# Side-chain changes in a minibinder against a bacterial pyruvyl transferase domain

The target, from a bacterial polysaccharide pyruvyl transferase domain-containing protein: MKDLVNLKQIKEQLHQALGDLGNSKEYALLDYPNHSNLGDHLIWLGELFYITQVLKAKIGYASDLKNFSGEVMEKHVGKAPILLHGGGNLGDLWTDYQKFREQIISTYLDRPIFILPQTLYFVKESNLEKTAKIFNAHPNLTIFLRDDYSYKTASEAFYNCRIIKSPDMAFQMVDKLFSIQMTYNVNPNKKIINQDAS

The starting 87-residue minibinder: MSEEKLKKFMDFINVLVDLLIAFYNEDYDSFNSVSVGDFDLDDFDELLDDEEDEKKFLDFLGYGFKPSPKPKKLARIIWKVQDDDDF

A model of the two together, with the target as the first chain:
Amino acid sequence: MKDLVNLKQIKEQLHQALGDLGNSKEYALLDYPNHSNLGDHLIWLGELFYITQVLKAKIGYASDLKNFSGEVMEKHVGKAPILLHGGGNLGDLWTDYQKFREQIISTYLDRPIFILPQTLYFVKESNLEKTAKIFNAHPNLTIFLRDDYSYKTASEAFYNCRIIKSPDMAFQMVDKLFSIQMTYNVNPNKKIINQDAS
Amino acid sequence: MSEEKLKKFMDFINVLVDLLIAFYNEDYDSFNSVSVGDFDLDDFDELLDDEEDEKKFLDFLGYGFKPSPKPKKLARIIWKVQDDDDF
């Protein structure tokens, strides 16, 4: 199937770009998309499965922006690396998400921080400059960008950060989703019976 | 089990695949056009009827994580299905 082959190639590119995310046994995963956009949840699922299934690491703390507690995070994971949810909201269009991201990055200077694959868009240059001051002050910030424009803009503005071009995190889900499709096309009744725990 | 519920489950999986295809084709409007609320995830409760799996899933989510009910159920469904061929 042509789509499956193309999508598997993109997943391989994703894995090559992400690497080991600082090679930790444990992570904090922040900025969960507590809203209705299904595509954003598919991105979040990709993050969950990459951390747990590919890296074989633990998500020791997770939250959205409203339920975040730095005290609780540090109690459970100490200074483990922080992963910030990817997607398309890096910029000045989604103010609450951008403020949260900047708060985390300006507060936790003593551990690695990764922004998982994002699209960058700023309407106002002054807002980009303000964000760049915060990001460039962090000594260990890595940012993955999922398109060429975002990659170029981030590379120029966030010059003290590691800027990496990567496919979107949702592409982690390729093999699982297509496997489900193929299983039901071949033997649809068997899978429904087998989910039974009784 | 129910042919109607199986069809709804496959429709849901096909939508997720279509989102990946849309994103690969740079059709971001389509990728962002679908709501979790468009699906009645209760139709899939038969997949989630294992207490031991629920404990493993909660351990998977990380401490302090409190997703809204429908997104949580979405993650639970996909997590359950990933385990093997037995789905």

The site is broad and largely hydrophobic. Binder helix 1 lies against target Leu38, Leu42 and the stretch from Asp168 to Tyr184, while helices 4 and 5 cover target Leu45, Leu48 and Phe49. Binder loops form backbone hydrogen bonds around target Ser36 and Ala62.

All structures here are computed, so read every binding effect as a prediction rather than a measurement. Each variant is built on, and compared with, the template: the best design so far.

Variant 1. Isoleucine in place of Phe60 on the binder sends predicted binding far down. The phenylalanine, in helix 4, rests against target Leu48, Phe49 and Thr52. With isoleucine the binder shifts, and this position ends up beside target Ile180 and Tyr184. The smaller, branched side chain may be unable to hold the original patch.

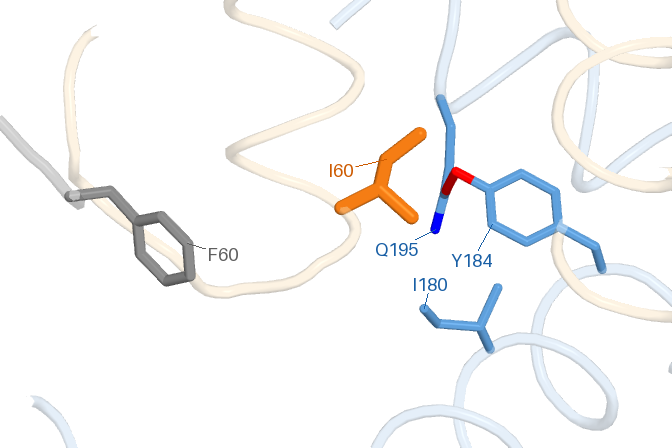
Isoleucine in place of Phe60 near target Ile180 and Tyr184, with the old binder overlaid on the new pose (old side chain gray, new orange, target blue). Only one of the repeated predictions is pictured each time, with dashes for its possible hydrogen bonds; the text counts only contacts that most of the models share.

Variant 2. With phenylalanine in place of Leu6, glycine in place of Ile13 and phenylalanine in place of Gln82, the predicted binding outlook is negative. Position 6 still meets target Tyr184, and the ring at 82 finds hydrophobic partners including target Leu42, Met173 and Leu177. Glycine, however, gives up target Ile180 and may loosen helix 1. The separate effects are unknown.

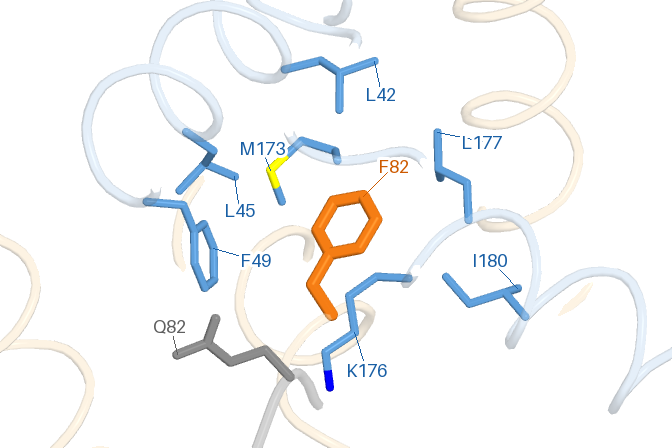
Phenylalanine in place of Gln82, with target Leu42, Leu45, Met173 and Leu177.

Variant 3. For this binder, glutamate in place of Phe23, serine in place of Asn32 and threonine in place of Val34 are predicted to hinder binding severely. Glutamate puts a negative charge beside target Asp168, where the ring used to sit. Serine loses the hydrogen bond to target Asn37, threonine loses the backbone bond to target Leu38, and the binder moves. Any of these could contribute.

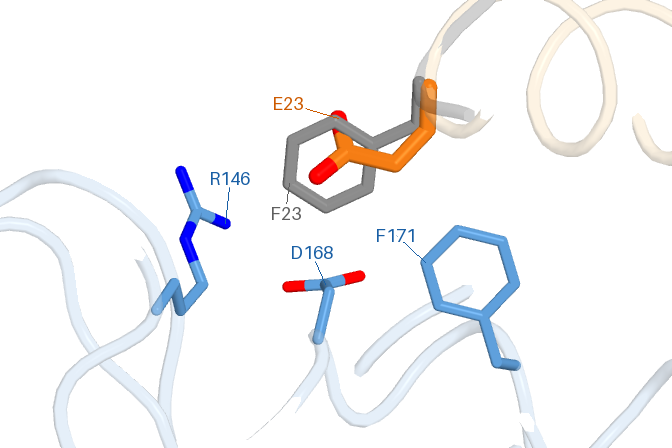
Glutamate in place of Phe23, with target Arg146, Asp168 and Phe171.

Variant 4. The computed outcome for valine in place of both Ile13 and Ile21, plus asparagine in place of Asp85, is a wash. Binder Val13 still reaches target Ile180, Val21 only grazes target Asp3 and Leu7, and position 85 has no lasting contact either way. A little trimming seems tolerable here, and the template stays.

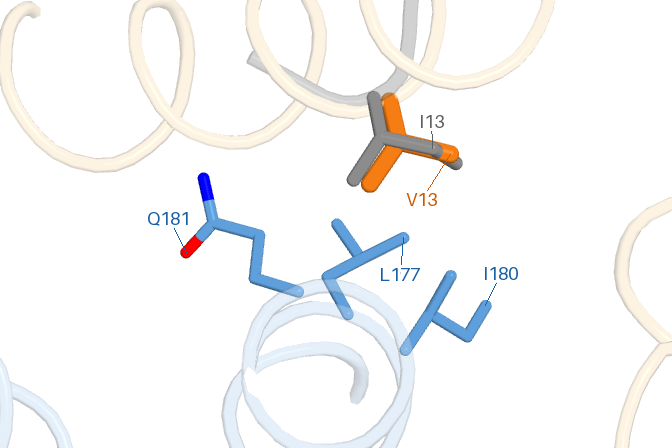
Valine in place of Ile13, with target Leu177, Ile180 and Gln181.

Variant 5. On this prediction, leucine in place of Val34 would make binding much weaker. This loop valine both nestles against target Leu38 and hydrogen-bonds to its backbone. With leucine, the binder cannot be placed reliably, so there are no new contacts to read. Valine's compact, beta-branched shape may help keep the loop extended for backbone pairing.

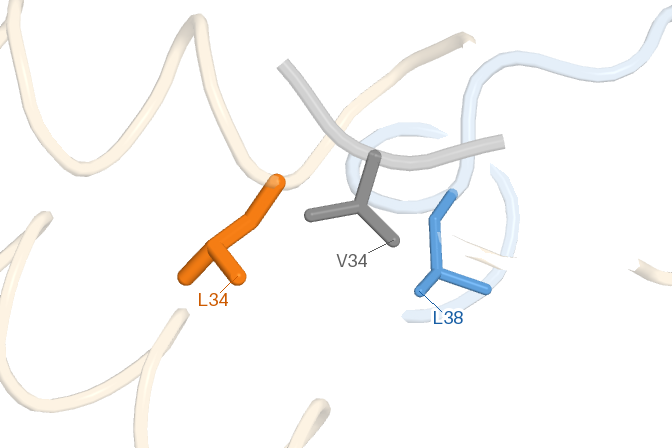
Leucine in place of Val34, with target Leu38.

Variant 6. Modeled binding with arginine in place of Phe31, tryptophan in place of Gln82 and glutamine in place of Phe87 worsens sharply. In the template, these positions touch target Ile43, Phe49 and Tyr184 respectively, among others. The variant has no trustworthy bound structure, so burying a charge at 31 is only one possible cause.

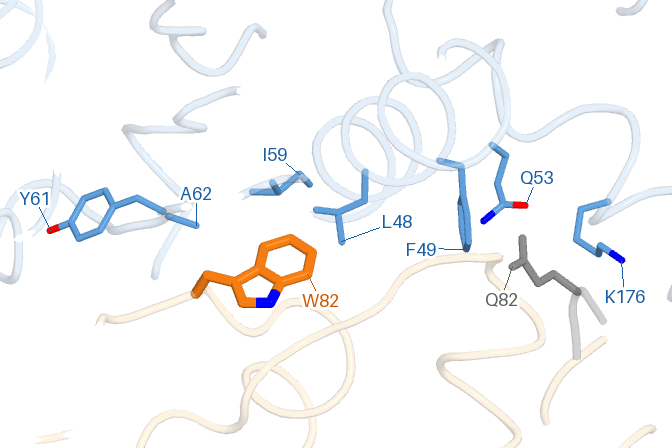
Tryptophan in place of Gln82, overlaid on the earlier pose, with target Phe49, Gln53 and Lys176.

Variant 7. Tryptophan in place of Phe9, isoleucine in place of Leu20 and leucine in place of Glu46 take predicted binding down. The binder settles differently: Trp9 loses target Ile180 and only brushes Tyr184, while Ile20 trades target Leu42 and Ala170 for Leu7 and Met173. Position 46 stays off the interface, which suggests a poorer fit along helix 1.

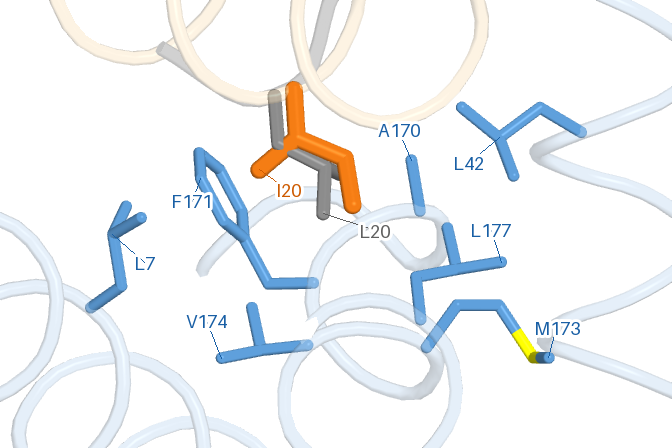
Isoleucine in place of Leu20, with target Leu7, Leu42, Phe171 and Val174.

Variant 8. With proline in place of Phe87, the predicted outlook is neutral. The binder's last residue lets go of target Tyr184 at no evident cost, so that contact appears dispensable. The change is not kept.

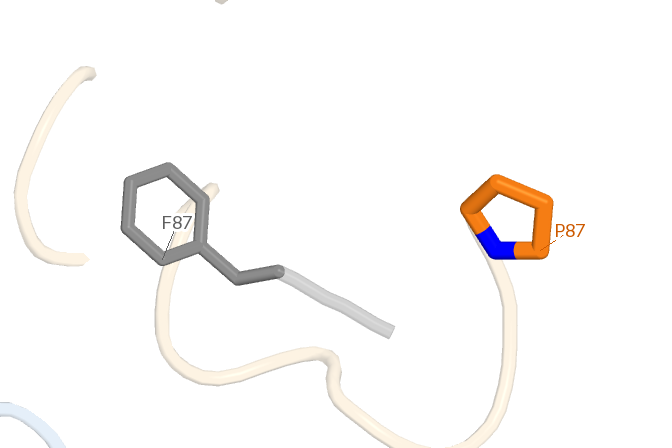
Proline in place of Phe87, with the old binder overlaid on the new pose and no target residue close enough to draw.

Variant 9. Tyrosine in place of Phe31, phenylalanine in place of Tyr63 and aspartate in place of Phe65 are expected to hinder binding. Position 31 keeps target Gly39 but loses Ile43. As the binder shifts, position 63 abandons its backbone bonds with target Gly60 and Ala62 for contact with Leu48 and Phe49. Aspartate retains none of Phe65's contacts with target Tyr32, Trp44 and Ala62. A small charged group plausibly suits that aromatic patch poorly, though its effect is not isolated.

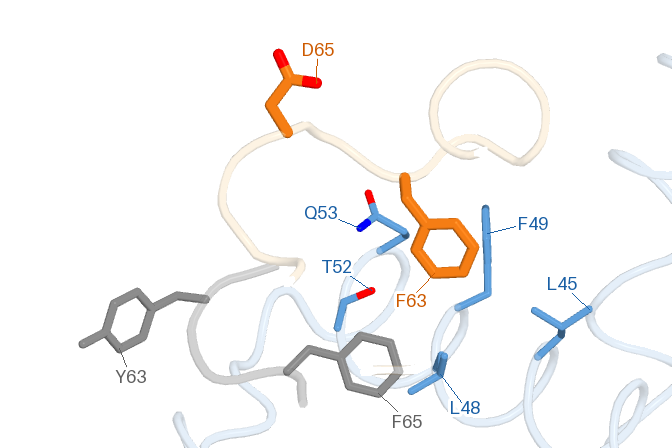
Phenylalanine in place of Tyr63 and aspartate in place of Phe65 near target Leu48 and Phe49, with the old binder overlaid on the new pose.

Variant 10. The computed outcome for glutamine in place of Leu19 is a large loss. The leucine, in helix 1, lies against target Leu38 and Leu42, which the polar amide only skims. The whole binder moves, and its distant residues Tyr63 and Phe65 lose their backbone bonds to target Ala62. This hydrophobic contact probably helps set the binder's orientation.

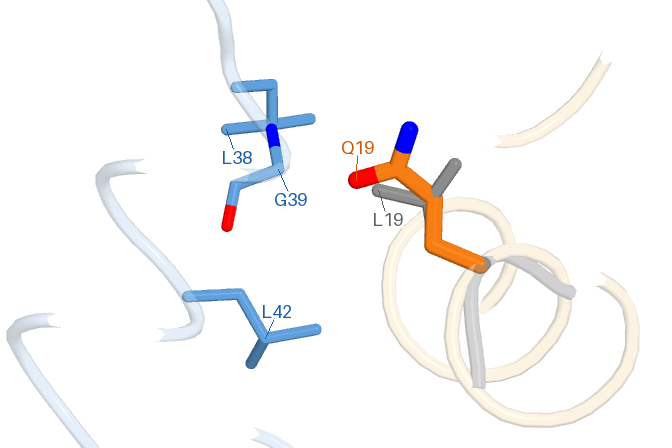
Glutamine in place of Leu19, with target Leu38, Gly39 and Leu42.

Variant 11. On this prediction, tyrosine in place of Ala75 would make binding much stronger. From helix 5, alanine hardly reaches target Leu45. Tyrosine fits against target Tyr32, His41, Trp44 and Leu45, and hydrogen-bonds to Tyr32 and His41. Filling this partly aromatic, partly polar space apparently outweighs some packing lost by binder Gln82. This variant becomes the template.

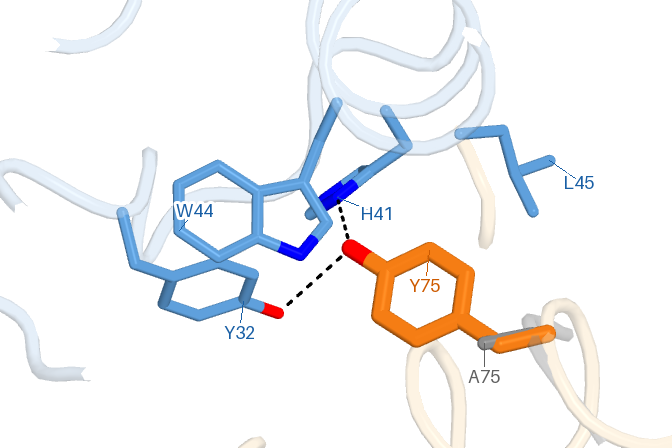
Tyrosine in place of Ala75, with target Tyr32, His41, Trp44 and Leu45.

Variant 12. Modeled binding with histidine in place of Glu3 holds. Neither residue, at the start of helix 1, makes consistent contact with the target, which probably explains the indifference. The template keeps glutamate.

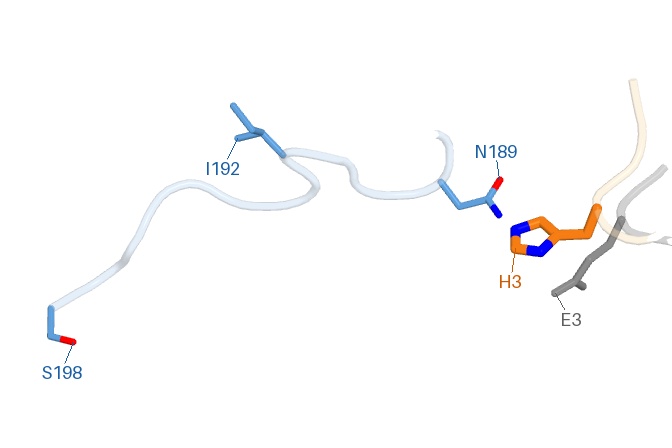
Histidine in place of Glu3, with target Asn189, Ile192 and Ser198.

Variant 13. Leucine in place of Phe23, proline in place of Gly62 and isoleucine in place of Pro71 bring predicted binding up. Leucine keeps target Asp168 and Phe171, while binder Tyr28 takes over target Arg146 as the pose adjusts. Where glycine merely grazed target Ile59, proline meets Leu48, Ile59 and Ala62, and may stiffen the loop. Position 71 stays on target His41. Proline is a tempting explanation, but no change is tested alone. All three enter the template.

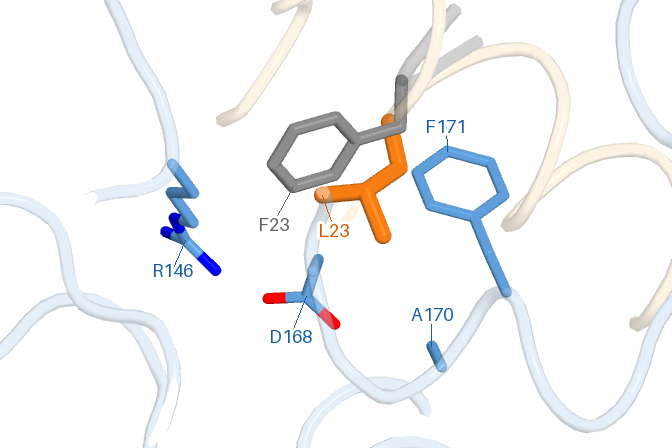
Leucine in place of Phe23, with target Arg146, Asp168 and Phe171.

Variant 14. With glutamine in place of Val36, asparagine in place of Tyr63 and tryptophan in place of Gln82, the predicted outlook is negative. Asparagine preserves the backbone bond to target Ala62, and tryptophan still touches target Phe49 and Met173. Position 36, though, loses its backbone bond to target Ser36 and its packing against Leu38. Binder Ser35 also replaces Val34 as Leu38's backbone partner, so this loop may have slipped out of register.

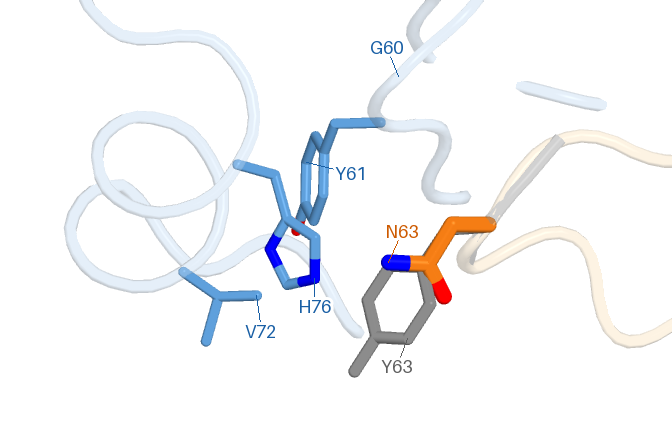
Asparagine in place of Tyr63, with target Tyr61, Val72 and His76.

Variant 15. Leucine in place of Asn32, with arginine in place of both Tyr63 and Lys66, is predicted to be binding-neutral. The new residues hydrogen-bond through their backbones to target Asn37, Ala62 and Tyr32 respectively, all partners of the old ones. Such bonds need no particular side chain, which may explain the tolerance. None of these changes is kept.

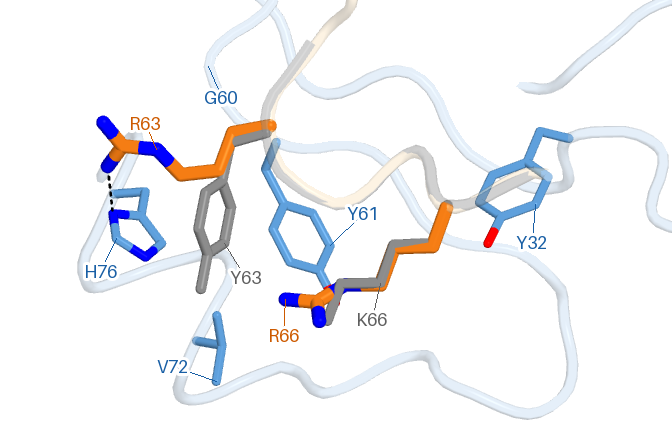
Arginine in place of Tyr63 and Lys66, with target Tyr32, Tyr61 and His76.

The best design is variant 13, which carries Leu23, Pro62, Ile71 and Tyr75 and is predicted to bind far better than the start: MSEEKLKKFMDFINVLVDLLIALYNEDYDSFNSVSVGDFDLDDFDELLDDEEDEKKFLDFLPYGFKPSPKIKKLYRIIWKVQDDDDF

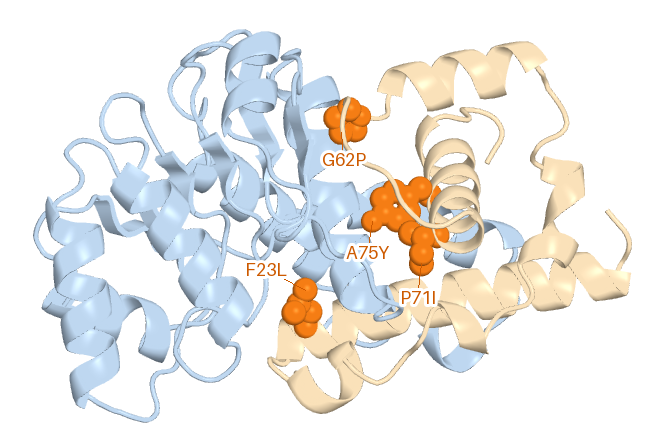
The final complex, with the target pale blue, the binder pale orange and side chains that differ from the start as orange spheres.

So what does this target want? The predictions favor well-fitted hydrophobic anchors: leucine at binder position 19 and valine at 34 against target Leu38, and phenylalanine at 60 against target Leu48 and Phe49. The clearest gain comes from tyrosine at 75, which combines packing against target Trp44 and Leu45 with a hydrogen bond to His41. With less certainty, because the changes come in groups, they favor leucine at 20, a nonpolar residue at 23, valine at 36, proline at 62 and an aromatic ring at 65.

They also favor preserving the loops' backbone pairing with target Ser36, Leu38 and Ala62, while binder positions 3 and 87 look more forgiving. They argue against a polar residue at 19 and, more tentatively, against glycine at 13, a negative charge beside target Asp168 or a bulky ring at 82. At the anchors, shape appears to matter along with hydrophobicity: even leucine at 34 or isoleucine at 60 carries a large predicted cost.